Interviewer: What stands out at this site on bacterial dihydrofolate reductase?

Designer: A phenylalanine on a target helix, with leucines and charged residues nearby, facing a 79-residue minibinder. Every structure and outcome here is computed; nothing is measured.

Interviewer: The target sequence is: MLYSFVVAVASNGVIGRDNAVPWKIPEDMAFFKRVTMGKPMVMGRRTWDSIGHPLPGRTSIVVTTQREWPAPDGVLVAHSLKEARFFSELAGTVHGVDETSIIGGAEIFREALPFTNRIYFTEVHADIEGDVLFPAFDRSEWVESFREDCKASGDNPHDYSFVILERATALAE

The starting binder is: MAIEKLPERALEVLIEVIRKKLPKIKSEEEFEKFIRRLASIVNRYYPDELPAKITKEELEREIRVLADALEEERKRRKQ

Predicted starting complex, target first:
Amino acid sequence: MLYSFVVAVASNGVIGRDNAVPWKIPEDMAFFKRVTMGKPMVMGRRTWDSIGHPLPGRTSIVVTTQREWPAPDGVLVAHSLKEARFFSELAGTVHGVDETSIIGGAEIFREALPFTNRIYFTEVHADIEGDVLFPAFDRSEWVESFREDCKASGDNPHDYSFVILERATALAE
Amino acid sequence: MAIEKLPERALEVLIEVIRKKLPKIKSEEEFEKFIRRLASIVNRYYPDELPAKITKEELEREIRVLADALEEERKRRKQ
């Protein structure tokens, strides 16, 4: 199973404010949908609350320590990343996929980083006020395999770039 | 089979996956590929809990027994 992050990060490292994305970039929403479609999605409970519903064509795996968290139908509840990875492998077998998207938040990213192979990294070219930061990581372990620079448009005042980072040395499976 | 030793939630998800996939398997060859992959996954996270040498009929019987046992356990805890 290949694990990838899907995340948008401001120039100052911010990924969220009050459990929400503090910008609105329709092109990034479309990119997120395109990258995650058909894959298991691993997320923390706060990220689930921000989305608010199951996303069509994707299997949601929510990581929480709450034993009695009332999962909606079709949502898998994991109590650890070990359990979430097990469920990702099982869901991948059902749907014939070998990639799982990890979509946040910061604690889930931090814990998953050691076994993650790829980052779909949207750079938001602005300093944005927020209380949630993307975890520090050693950029020298990662190679940029794709970049598309995009200009602010519509109601979005920020330039942005779609970047794909690949781990320089493949992780053992 | 020792998969009843998995944590309850993990066992529930495993049984659900088998129930979704198994009816779509049309040949013994497809079943052998499925069970080998499934055993590889299970044993990676919970070592030695699923043998890859089980027949389709044996697997169907075992997951039915385990699913019934889980349902009875839930009923007991609600009382």

How do they meet?

Designer: That phenylalanine, target F86, touches binder A10 in helix 1, I41, V42 and Y45 in helix 2, and Y46 in the following loop. Each trial is compared with the parent sequence, the best design so far.

Interviewer: Does L6A+K21P+I41M+Y45M show enhanced affinity?

Designer: No, predicted affinity is greatly diminished, and no reliable complex emerges. Binder I41 and Y45 both cover target F86 and E89 in the parent, while L6 and K21 are peripheral. Losing an aromatic ring or putting proline in helix 1 could hurt, but the edits can't be separated.

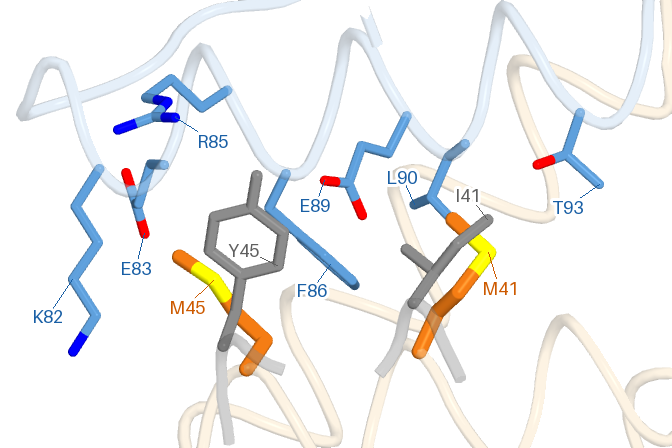
Binder Y45M and I41M near target F86, E89 and L90, with old side chains gray, new ones orange and target residues blue. Here and below, any dashes link polar atoms that lie close in one sampled model; only those that persist from model to model count as bonds in the text.

Interviewer: Does R9L+V17Y+I41W+Y45D enhance binding?

Designer: No, it sharply reduces predicted binding, again leaving the binder's placement uncertain. Larger rings replace binder V17 and I41, perhaps crowding the interface, and aspartate at 45 could repel target E89.

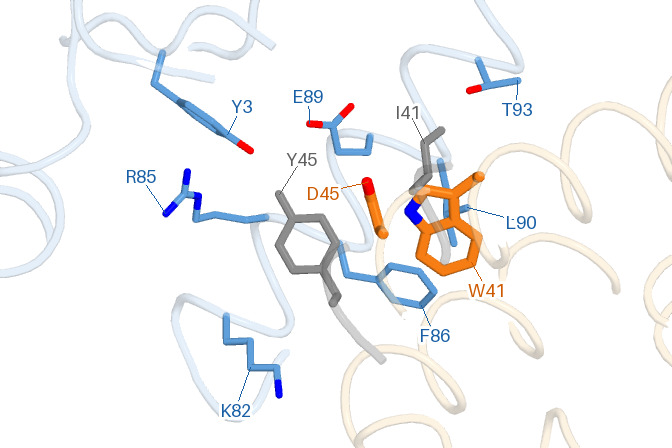
Binder Y45D and I41W, laid onto the parent's pose, near target R85, F86 and E89.

Interviewer: What does V42I do to affinity?

Designer: It raises predicted affinity and becomes the parent sequence. Binder I42 actually touches target F86 less than valine does, but I41 gains target L90 and R37 rests against target T93, while Y45 loses its packing on target K82. The extra carbon may help by resettling helix 2.

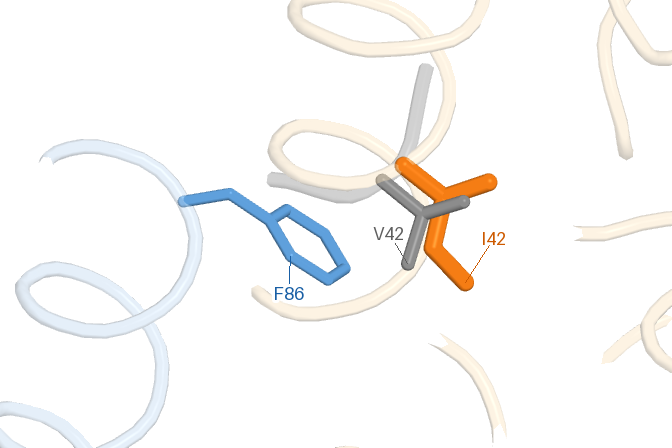
Binder V42I beside target F86.

Interviewer: After R37L+I41V, does binding go down?

Designer: Yes, predicted binding goes down. Binder position 37 loses target T93, and the shorter V41 keeps target F86 and E89 but loses L90. Either loss could matter.

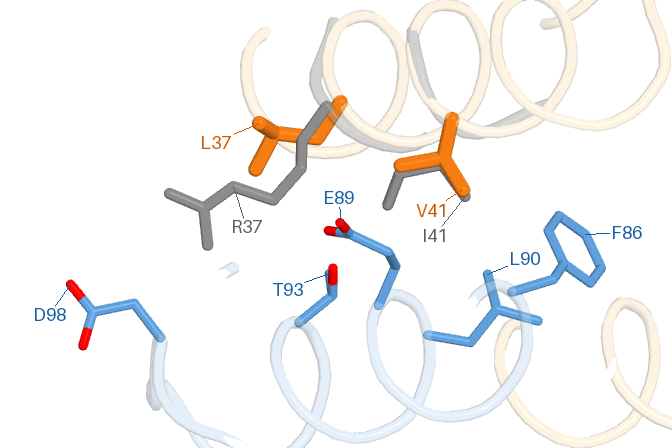
Binder I41V and R37L near target F86, L90 and T93.

Interviewer: Would I regret ordering I42Q?

Designer: Probably; predicted binding gets much worse. Both side chains only graze target F86, so direct contacts don't explain it. A polar amide may be unsuited to supporting the binder's hydrophobic face.

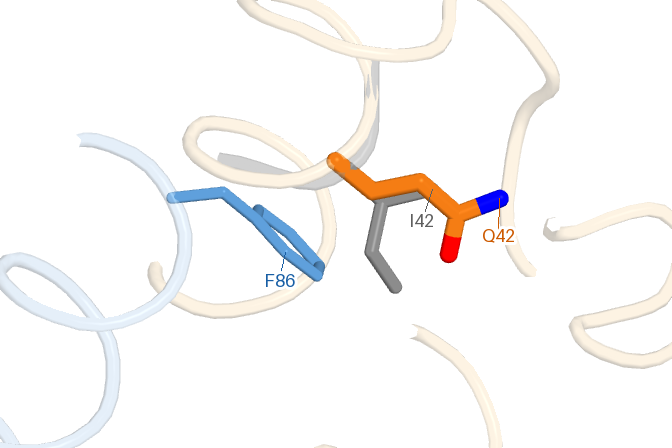
Binder I42Q beside target F86.

Interviewer: Is affinity enhanced with R9I+I41L?

Designer: No, predicted affinity is comparable, so the parent stays. Binder I9 gains hydrophobic contact with target V77 and F87, but L41 loses target L90, and binder R44 loses its salt bridge to target E89. Gains and losses may cancel.

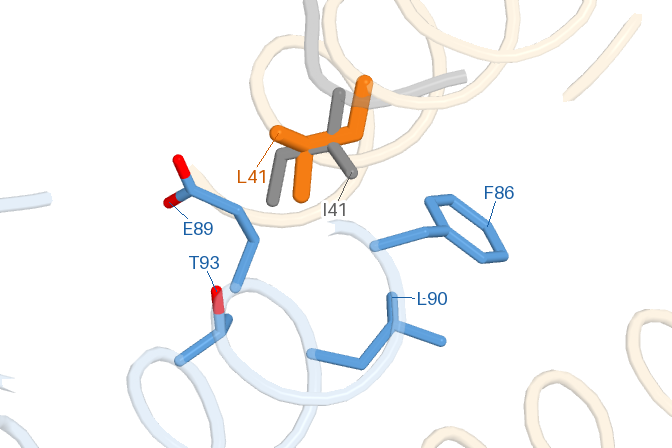
Binder I41L near target F86, E89 and L90.

Interviewer: Does L14V enhance binding?

Designer: No, predicted binding is essentially unaltered. This helix 1 position trades target L90 for F86, apparently swapping one useful hydrophobic contact for another.

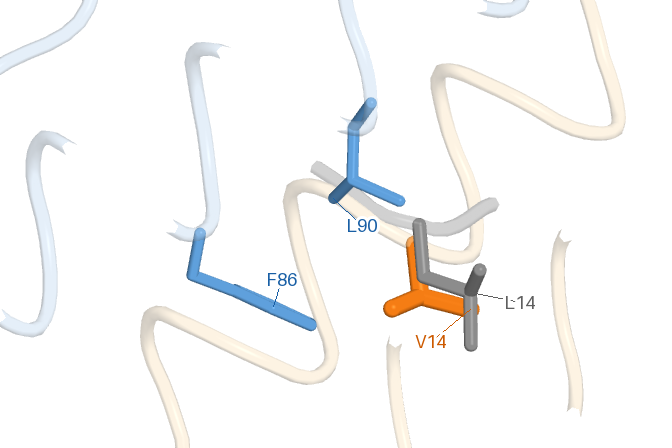
Binder L14V near target F86 and L90.

Interviewer: What does E49S do to affinity?

Designer: It lowers predicted affinity. The binder's loop glutamate only brushes target K82, and serine makes no lasting contact. Removing that opposite charge may matter, as may the accompanying loss of packing by binder R37 and I41 on target T93 and L90.

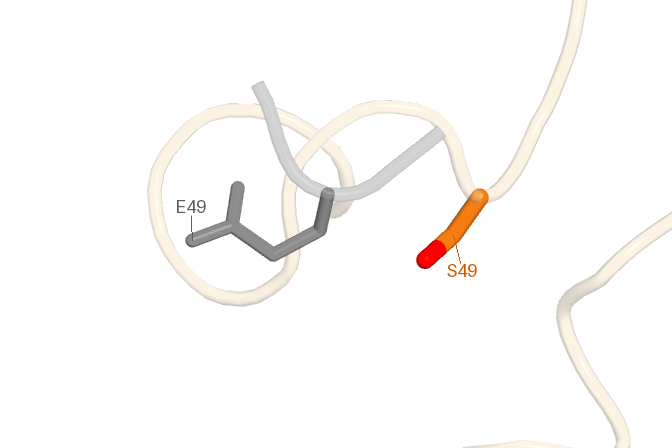
Binder E49S, with the old binder laid onto the new pose and no target residue close enough to draw.

Interviewer: Does binding drop with A10I+R37W+I42R+Y46F?

Designer: Yes, it drops in the prediction. Binder I10 and W37 touch more of the target, but F46 loses target K82, and binder Y45 loses a hydrogen bond to target E89. Charge at 42 is another suspect, given the glutamine result.

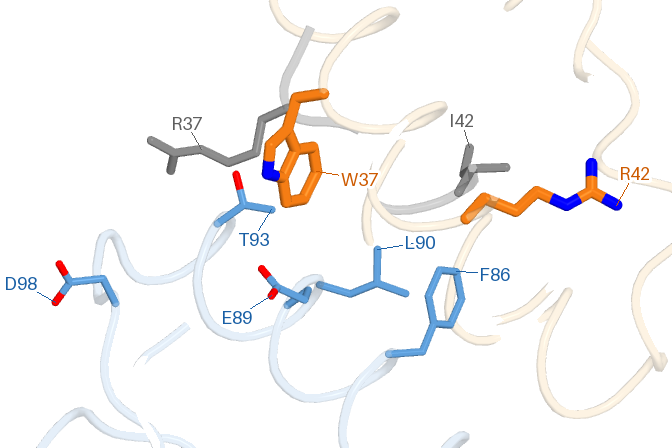
Binder R37W and I42R near target F86, L90 and T93.

Interviewer: Is A10E+K21Q+L38M+E49W an order I'd regret?

Designer: Probably; expected binding gets worse. Binder E10 brings negative charge next to target E83, a plausible penalty. Binder Q21 also loosens contact with target V94, W49 loses target K82, and M38 remains marginal.

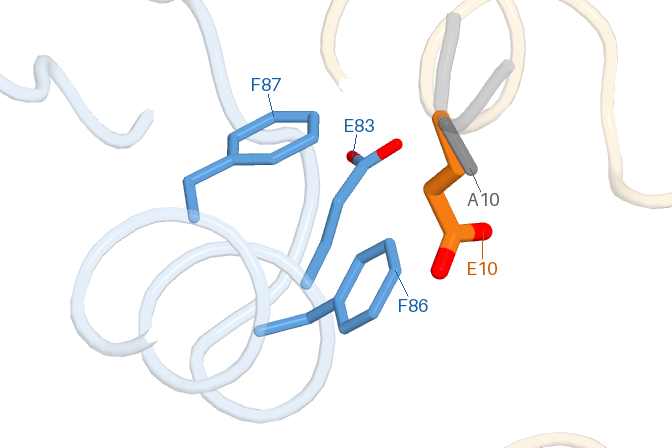
Binder A10E near target E83, F86 and F87.

Interviewer: Does R37H show enhanced affinity?

Designer: No, computed affinity is comparable. Binder H37 keeps the packing on target T93 and adds a hydrogen bond to it, so it seems an adequate substitute. The parent stays.

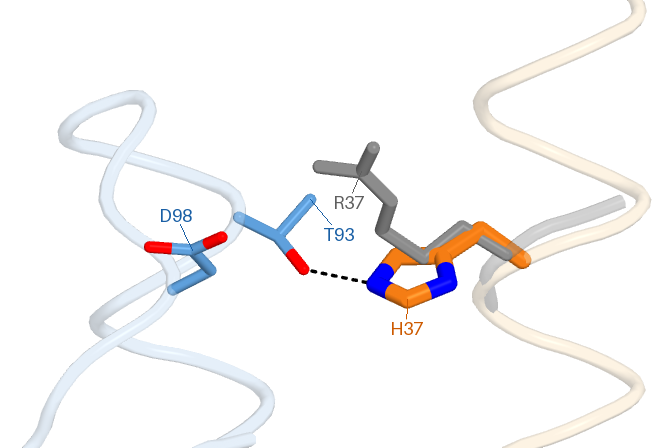
Binder R37H near target T93 and D98.

Interviewer: Does I41F+Y46Q enhance binding?

Designer: No, it greatly reduces predicted binding, with no dependable docking. Both binder positions touch target F86 in the parent. A ring may be too bulky at 41, or glutamine may poorly replace the ring at 46.

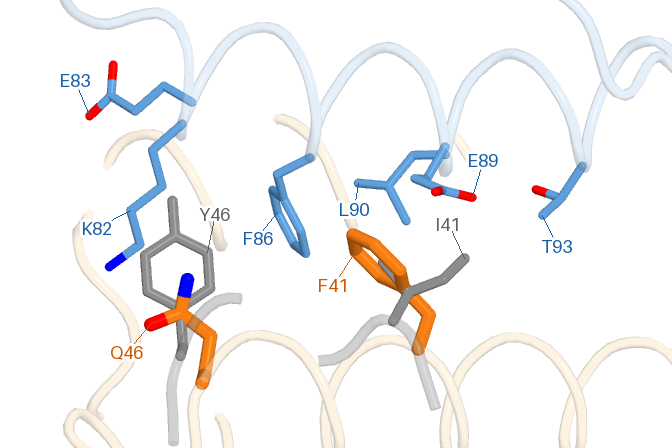
Binder I41F and Y46Q, laid onto the parent's pose, near target K82, F86 and L90.

Interviewer: What does A2K+I41V do to affinity?

Designer: It lowers predicted affinity considerably. Binder position 2 stays off the target, V41 retains target F86, E89 and L90, and binder R37 even gains polar contacts. The contacts don't explain the drop, though valine may fill the space less well.

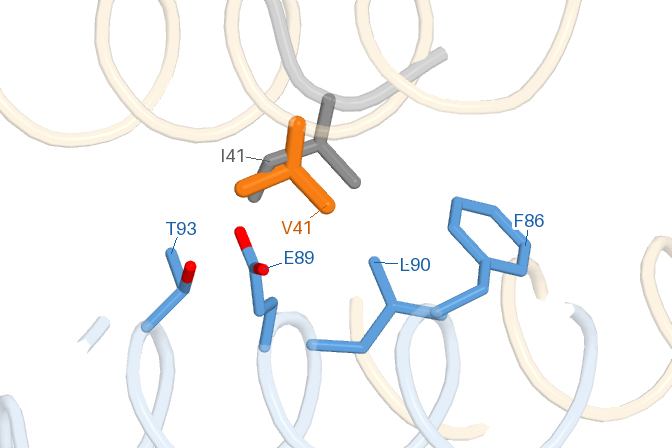
Binder I41V near target F86, E89 and L90.

Interviewer: After E8P+E16R, does binding go down?

Designer: No, predicted binding goes up, and both edits join the parent sequence. Binder P8 stays off the target, while R16 newly skims target V75 and L76. Binder R37 trades packing on target T93 for a salt bridge with D98. Removing two negative charges might suit this partly acidic surface, but neither edit is tested alone.

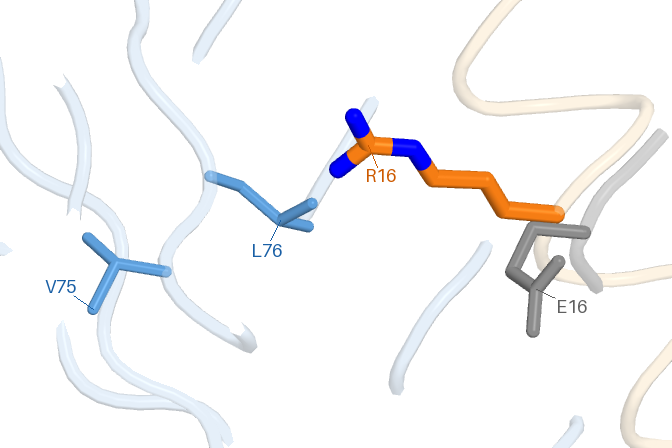
Binder E16R near target V75 and L76.

Interviewer: Would I regret ordering R9Y+I41V?

Designer: Probably; predicted binding gets much worse. In this parent, binder R9 hydrogen-bonds to the backbone of target V77, lies against H79 and pairs with E83. Tyrosine gives up nearly all of that. V41 keeps its partners, yet every variant carrying it has fared worse, so I can't blame tyrosine alone.

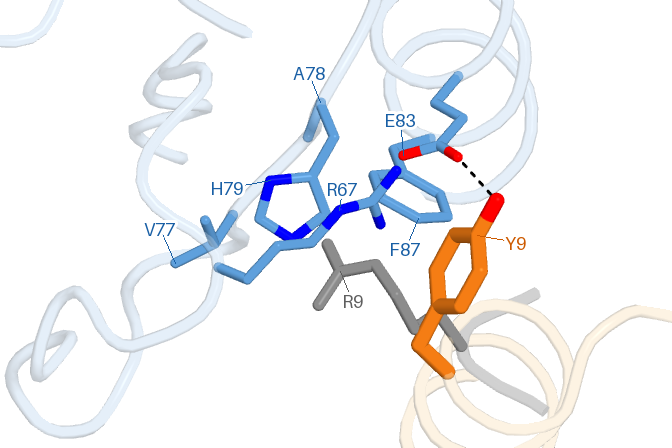
Binder R9Y near target V77, H79 and E83.

Interviewer: Does R9A+A10P+V17T+Y45F show enhanced affinity?

Designer: Yes, predicted affinity is enhanced, and all four edits carry forward. Binder A9 gives up the arginine's polar contacts, so those appear dispensable. P10 still meets target F86, and T17, shaped like valine, keeps target L90 and V94. F45 loses the hydrogen bond to target E89 but keeps its packing on R85, F86 and E89, suggesting the ring matters more than the hydroxyl. No single edit can take the credit.

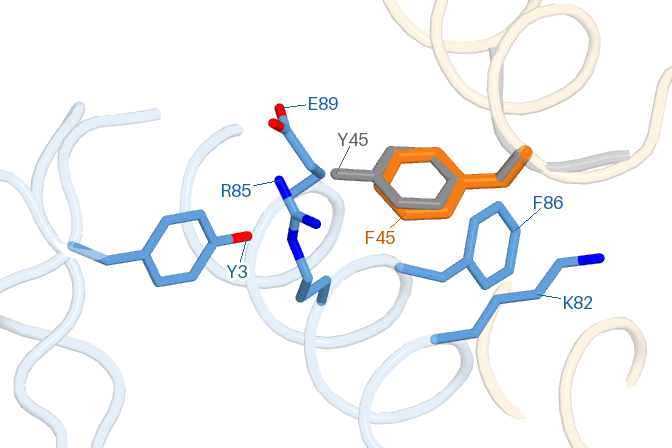
Binder Y45F near target K82, R85, F86 and E89.

Interviewer: Which design is best overall?

Designer: The one carrying E8P+R9A+A10P+E16R+V17T+V42I+Y45F, predicted to bind far better than the start, with a confidently modelled interface.

Its sequence is: MAIEKLPPAPLEVLIRTIRKKLPKIKSEEEFEKFIRRLASIINRFYPDELPAKITKEELEREIRVLADALEEERKRRKQ

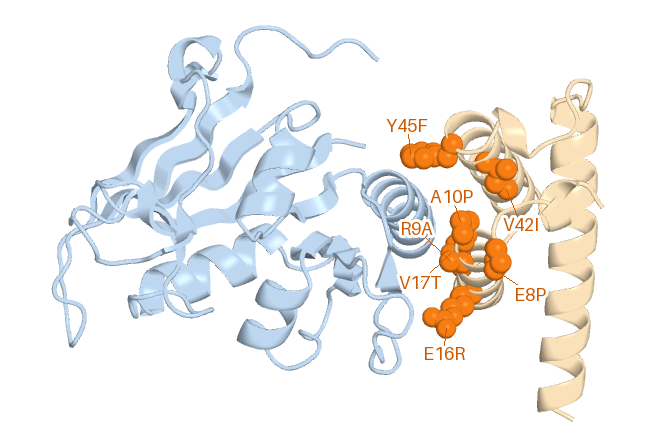
The final complex, with the target pale blue, the binder pale orange and side chains differing from the start as orange spheres.

Interviewer: So what does this target want from a binder?

Designer: The predictions favor a hydrophobic cradle around target F86 and L90: a compact residue at binder position 10, aliphatic ones at 13 and 14, isoleucines at 41 and 42, and aromatic rings at 45 and 46. Valine or threonine suits 17. Around the rim, binder R44 pairs with target E89, arginine or histidine at 37 meets target T93, and binder K21 and K24 bond to the backbone of target T93 and V94.

They disfavor glutamine at binder position 42 and serine in place of E49. On weaker evidence from combined edits, they also disfavor valine or large rings at 41, arginine at 42, losing the rings at 45 or 46, and acids facing target E83 or E89.